Side-chain swaps in a nanobody against a YpoC-like protein

The target is a YpoC-like domain-containing protein from Bacillaceae, and the sequence used may cover just one domain.

Target sequence: MSRFHTDLFQAWKKKSPEIGLLFREKKYQQAVSPMQSNLKQFKQALALLNGTDESVLDVNTLKHKPINVVERMLYIEENLSQYHAFIQLQALYEELEKLYAKVAILEAYQE

Starting nanobody: QVQLQESGGGLVQPGGSLRLSCAASGTGSSGGLAGWYRQAPGKERELVASIDSDDSTYYAESVEGRFTISRDNVKNTLYLQMNSLKPEDTAMYYCRDYASRSWGQGTQVTVSS

Folding the sequences together gives this model.
């Protein structure tokens, strides 16, 4: 129950317009640090959904994950200063938030 | 492990065209996210184009409208069609498979007058 009440999505929604502004103003190197921090936060949210910790995260074994999440996270990690990596990160956060809602419903019916 | 082999590089005059190929072999081959990178001497490797599993594409601003990424999933081959080549396109070109974390060894493209 409590793991579905995380602040990580609210934190993302507050930060993402700021990152978007950096790209819109072509401040690509200034985007690297917040892109990296929010990718780490995404991994924390992914681990939390699956009842595990980021430090021992084996993404290939996770029950609940966005499609192709391993390759998409690597793409973002390799291209932190690229606008398209920001678009991918936005998509991953949106997909993960939907998974949180789905899993919360599924587990509520099992109880 | 996926092995990637680039080909199709060479010497071409400004305004010319080349088509790069990247053949994938081995286990764990893709249909997912893949891309082309390039590296000029003394510069960092940069993303040129990428293609996602739904075949949506992305291009760097410097090549938009001149380069086209595509692939043939039957042949497990990724392509980069390069038109209207400029001297600043001179670089070693690498293909990247993200699922396997594999790089090719590269193919040289040289555009000189």
């Amino acid at each position: 129950m409590s793991r579905f009440h995380t602040d990580l999505f609210q934190a993302w929604k507050k930060k993402s317009p700021e990152i978007g502004l950096l790209f819109r103003e072509k401040k690509y190197q200034q985007a690297v640090s917040p892109m990296q921090s929010n990718l780490k936060q995404f991994k924390q949210a992914l681990a939390l959904l699956n009842g595990t910790d980021e430090s021992v995260l084996d993404v290939n074994t996770l029950k609940h994950k966005p499609i192709n999440v391993v390759e998409r996270m690597l793409y973002i990690e390799e291209n932190l200063s690229q606008y398209h990596a920001f678009i991918q990160l936005q998509a991953l956060y949106e997909e993960l938030e939907k998974l949180y809602a789905k899993v919360a419903i599924l587990e509520a019916y099992q109880e | 492990q996926v092995q990637l082999q680039e080909s199709g590089g060479g010497l071409v005059q400004p305004g010319g065209s080349l088509r790069l190929s990247c053949a994938a072999s081995g286990t764990g081959s893709s249909g997912g996210l893949a891309g082309w990178y390039r590296q000029a001497p003394g510069k960092e490797r940069e993303l040129v184009a990428s293609i996602d599993s739904d075949d949506s594409t992305y291009y760097a601003e410097s090549v938009e409208g001149r380069f086209t990424i595509s692939r043939d999933n039957v042949k497990n081959t990724l392509y980069l069609q390069m038109n209207s080549l400029k001297p600043e396109d001179t670089a070693m070109y690498y293909c990247r498979d993200y699922a396997s974390r594999s790089w090719g060894q590269g193919t040289q493209v040289t555009v000189s007058s």

Residues are numbered sequentially along each chain, not by an antibody scheme. The target's site comprises helical residues Val70, Glu71, Arg72, Leu74, Tyr75, Glu78, His84 and Gln88, with Ile67, Asn68, Asn79 and Gln82 in loops. All structures and binding outcomes here are computed, not measured. Each mutant is compared with the parent sequence, the best design up to that point. Swapped residues always belong to the nanobody.

The first mutant has serine in place of Leu33 (CDR1) and glycine in place of Ala99 (CDR3), and in simulations it binds far less favorably than the parent sequence. Leu33 lies against the target's Glu71 and Tyr75, and Ala99 against Glu71. Both swaps remove nonpolar surface, which may explain why no reliable complex emerges.

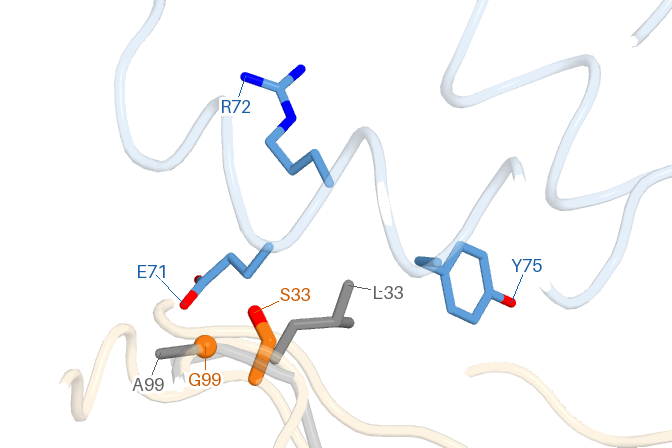
Ser33 and Gly99 overlaid on the parent's pose near Glu71, Arg72 and Tyr75, with old side chains gray, new ones orange and target residues blue. Each close-up shows one of several predicted models, with close polar atoms joined by dashes; the text follows the consensus of the predictions, so the two can differ.

With proline in place of Arg96 in CDR3, the predicted grip is much looser. Arg96 forms a salt bridge with the target's Glu78. Proline cannot supply that charge and also constrains the backbone, and either effect could leave the binding mode as uncertain as it is here.

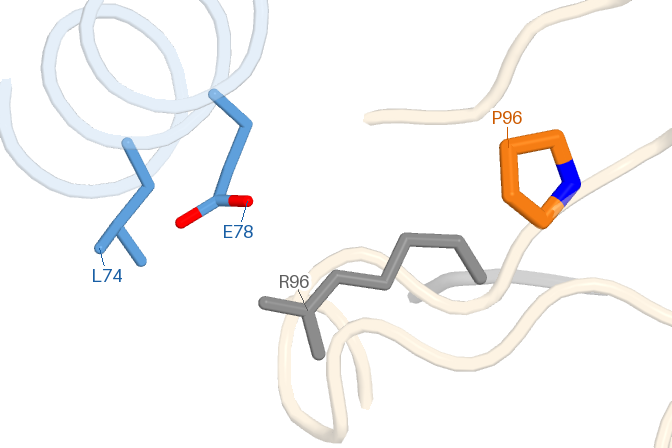
Proline in place of Arg96, with the target's Leu74 and Glu78.

Glutamine in place of Tyr58 (CDR2), together with leucine in place of Arg96, sharply lowers the computed affinity. Tyr58 hydrogen-bonds to the target's Gln82 and rests on His84. The mutant gives up this ring as well as the charge facing Glu78, and it finds no dependable placement.

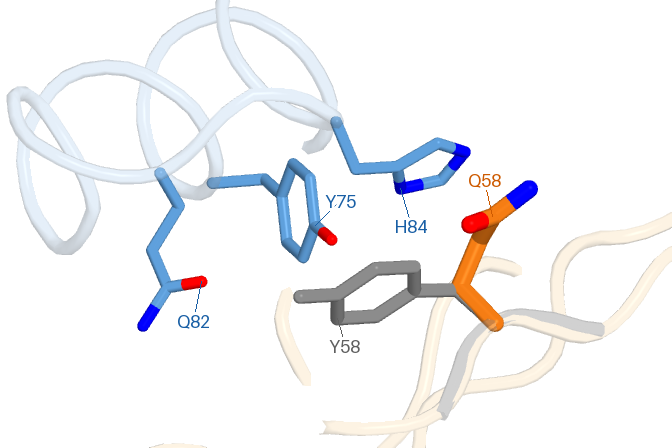
Glutamine in place of Tyr58, overlaid on the parent's pose near the target's Tyr75, Gln82 and His84.

Glycine in place of Tyr98 in CDR3 is a major setback for predicted binding. The tyrosine covers the target's Glu71, Leu74 and Tyr75. Without it the docking is unresolved, which suggests that the ring anchors this loop on the helix.

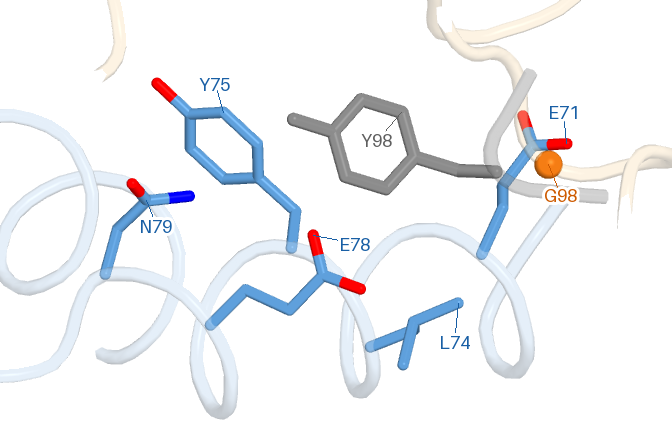
Glycine in place of Tyr98, overlaid on the parent's pose near the target's Glu71, Leu74 and Tyr75.

The next mutant carries threonine in place of Ser53 (CDR2), lysine in place of Tyr98 and methionine in place of Ala99, and its modelled binding is far less favorable. Ser53 only grazes the target's Asn68, so loss of the Tyr98 ring is the likelier cause. The mutant yields no trustworthy structure against which to check this.

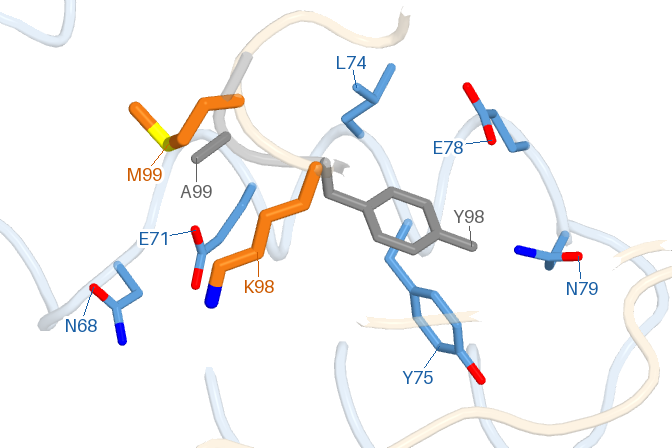
Lys98 and Met99 overlaid on the parent's pose near the target's Asn68, Glu71, Leu74 and Tyr75.

Valine alone in place of Leu33 gives a much weaker expected hold, with no settled orientation. Valine is still hydrophobic but shorter, and in this parent it may not reproduce leucine's fit against the target's Glu71 and Tyr75.

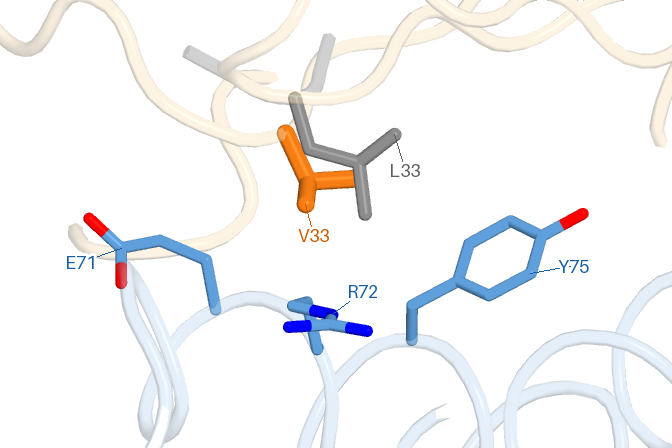
Valine in place of Leu33, with the target's Glu71, Arg72 and Tyr75.

With isoleucine in place of Gly32 (CDR1) and leucine in place of Ser50 (CDR2), affinity falls steeply in silico. Gly32 just brushes the target's Glu71, while Ser50 hydrogen-bonds to Tyr75. Leucine has no hydroxyl for that bond, and either larger side chain could crowd the interface, though the complex is too uncertain to tell.

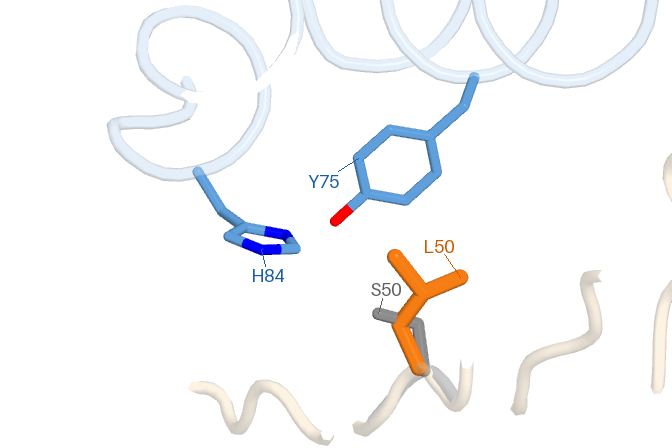
Leucine in place of Ser50, overlaid on the parent's pose near the target's Tyr75 and His84.

Isoleucine in place of both Leu33 and Tyr58, with aspartate in place of Tyr98, is predicted to be very damaging. No credible complex results. Rings that contact the target are removed, and a carboxylate is introduced near its Glu71, but the contributions cannot be separated.

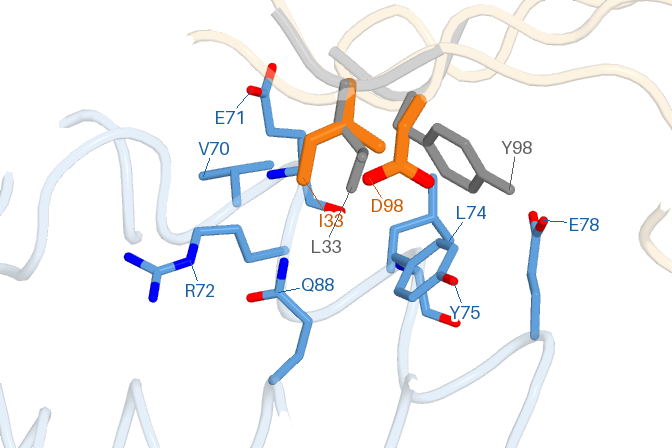
Asp98 and Ile33 overlaid on the parent's pose near the target's Glu71, Arg72, Leu74 and Tyr75.

Glutamate in place of Arg96 binds far less favorably in simulations, and its placement is indeterminate. The swap sets a negative charge opposite the target's Glu78. Proline, leucine and glutamate here all lack arginine's positive charge, so the missing salt bridge is a plausible common explanation.

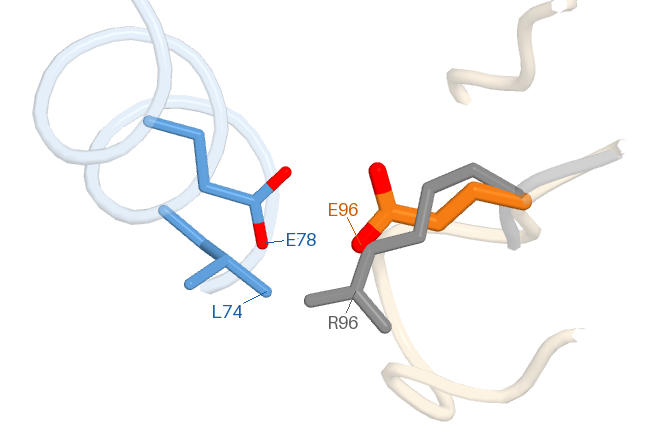
Glutamate in place of Arg96, overlaid on the parent's pose near the target's Leu74 and Glu78.

A mutant with valine in place of Leu33, isoleucine in place of Asp52 (CDR2) and asparagine in place of Ser53 has a far tighter predicted grip. Asp52 hydrogen-bonds to the target's Gln88 but lies close to the like-charged Glu71. Ile52 removes that pairing and nestles against Arg72, Tyr75 and Gln88, while Asn53 hydrogen-bonds to Asn68. Val33 retains leucine's partners, adds Arg72 and makes a backbone hydrogen bond to Glu71, as does the nanobody's Gly32. Ser50 also settles against Tyr75.

In the framework, Tyr37 loses its hydrogen bonds to the target's Glu78 and Asn79, and Leu47 its contact with Asn79. Since Val33 alone fares poorly, the gain appears to depend on one or both CDR2 swaps, perhaps through relief of charge repulsion. All three swaps enter the parent sequence.

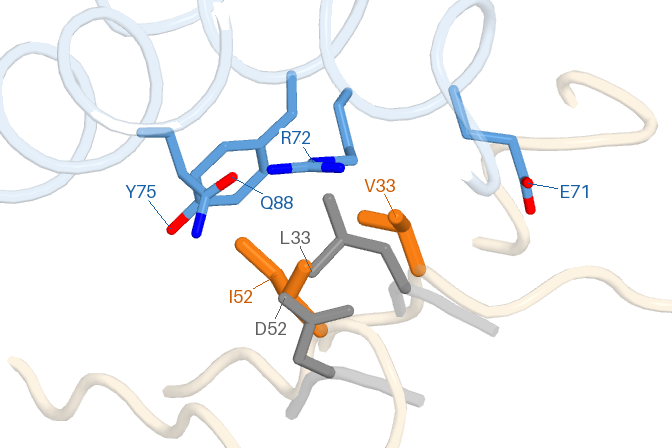
Val33 and Ile52 in place of leucine and aspartate, with the target's Glu71, Arg72, Tyr75 and Gln88.

Arginine in place of Ala99 improves the computed affinity. Alanine simply rests against the target's Glu71, whereas arginine keeps that contact, forms a salt bridge with it and hydrogen-bonds to Asn68. These additions seem to outweigh the loss of the backbone bond from the nanobody's Gly32 to Glu71. Arg99 is carried forward.

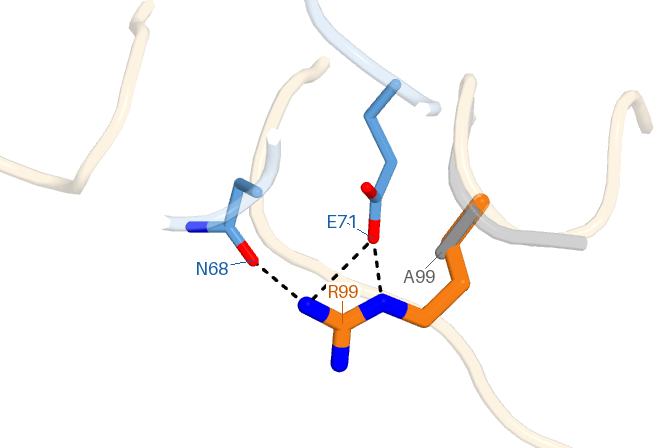
Arginine in place of Ala99, with the target's Asn68 and Glu71.

Serine in place of Arg99 is a step back for predicted binding. Serine still touches the target's Glu71 and hydrogen-bonds to it, but the salt bridge and the bond to Asn68 disappear. Length and positive charge therefore appear to offer more here than polarity alone, and arginine stays.

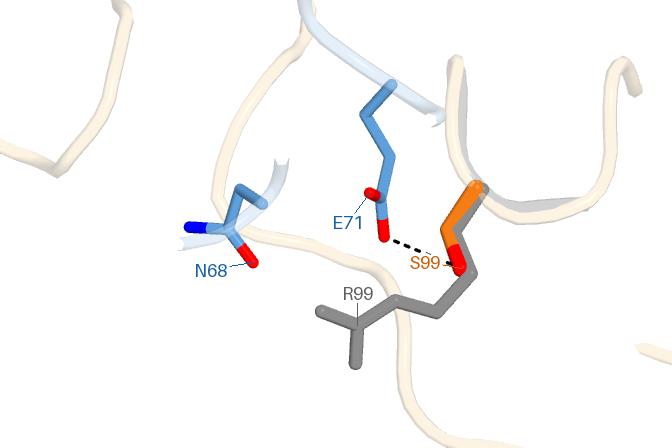
Serine in place of Arg99, with the target's Asn68 and Glu71.

With tryptophan in place of Gly32, leucine in place of Ile52 and serine in place of Tyr58, modelled binding is far less favorable. Trp32 only skims the target's Glu71, much as glycine skims Asn68. Leu52 keeps Tyr75 and Gln88 but trades Arg72 for His84, and Ser58 still contacts His84.

Elsewhere, the nanobody's Asn53 and Arg99 lose their hydrogen bonds to Asn68, and Arg99 its salt bridge to Glu71. New hydrogen bonds from the Val33 backbone to Glu71 and from Tyr37 to Asn79, and a Leu47 contact with Gln82, evidently do not compensate. The interface seems to shift, with no single swap identifiable as the cause.

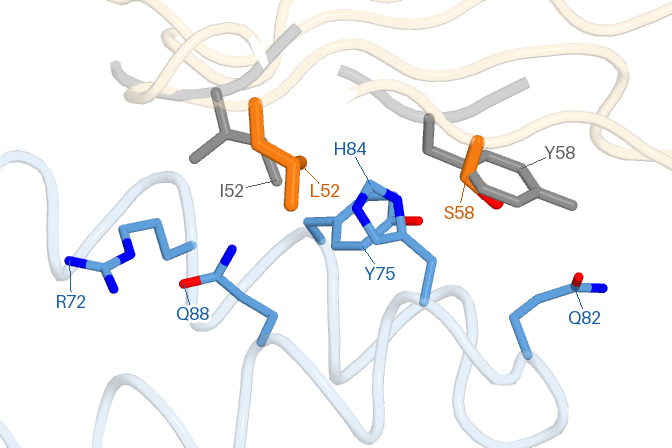
Leu52 and Ser58 in place of isoleucine and tyrosine, with the target's Arg72, Tyr75, Gln82, His84 and Gln88.

Glutamate in place of Tyr98 greatly loosens the expected grip and leaves the binding geometry undefined. Repulsion from the target's Glu71 may contribute, but glycine and lysine here also appear in much poorer mutants. Loss of the ring over Leu74 and Tyr75 fits all these cases better.

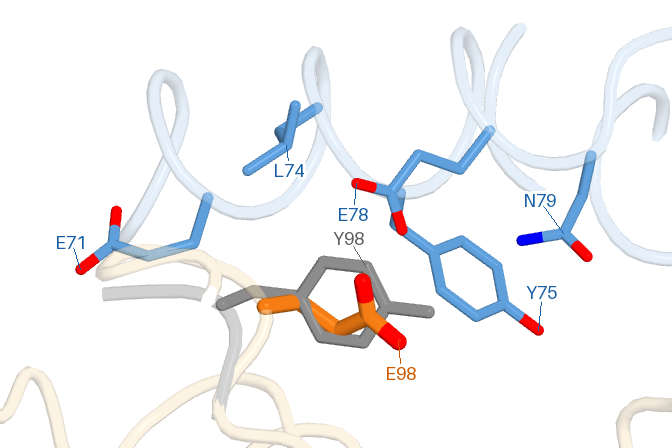
Glutamate in place of Tyr98, overlaid on the parent's pose near the target's Glu71, Leu74 and Tyr75.

Lysine in place of Val33, arginine in place of Tyr58 and asparagine in place of Arg99 together cause a large decline in computed affinity, with no convincing arrangement on the target. Lys33 would bring a positive charge near the target's Arg72, Arg58 lacks the ring that rests on His84, and Asn99 cannot form a salt bridge with Glu71. Any of these could contribute.

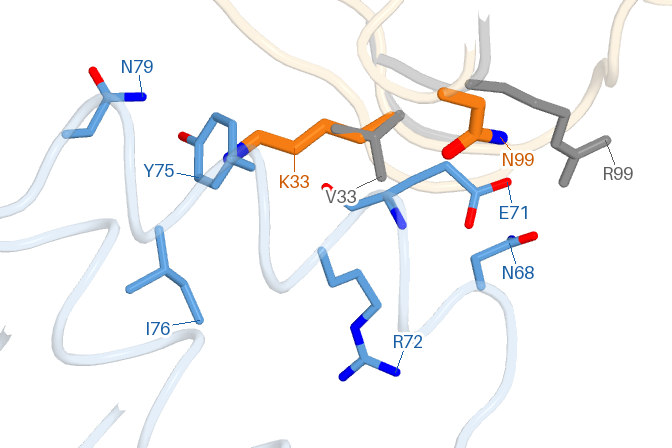
Lys33 and Asn99 overlaid on the parent's pose near the target's Asn68, Glu71, Arg72 and Tyr75.

Glutamate in place of Ser56 and threonine in place of Tyr59, both in CDR2, benefit predicted binding. Neither original residue contacts the target consistently, nor does Thr59. The longer Glu56 reaches the target's Gln88 with a hydrogen bond, and the nanobody's Tyr37 regains its bond to Asn79. Glu56 is the more direct explanation, although an indirect effect of Thr59 cannot be excluded. Both are kept.

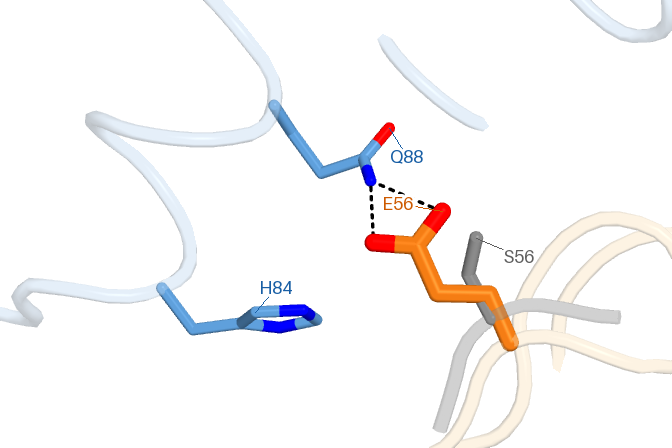
Glutamate in place of Ser56, with the target's His84 and Gln88.

This mutant is the best design overall, with a confidently modelled interface and far better predicted binding than the start. It carries Val33, Ile52, Asn53, Glu56, Thr59 and Arg99.

Final nanobody: QVQLQESGGGLVQPGGSLRLSCAASGTGSSGGVAGWYRQAPGKERELVASIINDDETYTAESVEGRFTISRDNVKNTLYLQMNSLKPEDTAMYYCRDYRSRSWGQGTQVTVSS

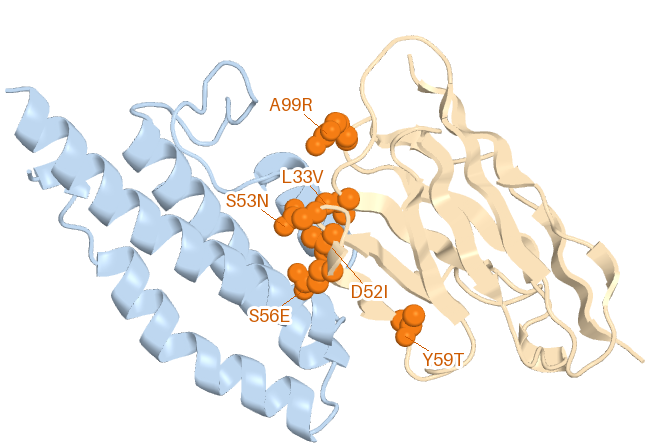
The final complex, with the target pale blue, the nanobody pale orange and side chains that differ from the start as orange spheres.

For this target, the predictions favor positive charges facing the acidic helix residues: the nanobody's Arg96 opposite Glu78, and Arg99 opposite Glu71 and within reach of Asn68. They also favor close packing around the target's Tyr75, supplied by the Tyr98 ring, Val33 paired with a hydrophobic Ile52, Leu47 and a small, hydrogen-bonding Ser50. Around this core, the nanobody's Asn53, Glu56, Tyr58 and Tyr37 provide hydrogen bonds to Asn68, Gln88, Gln82 and Asn79 respectively, while Arg101 lies against Leu74.

The predictions argue against replacing the nanobody's Arg96 or Tyr98, placing acidic side chains near the target's Glu71 or Glu78, and introducing Val33 without its accompanying CDR2 swaps. Bulk at nanobody positions 32 and 50 and loss of Tyr58 also look unfavorable, though that evidence comes only from combined swaps.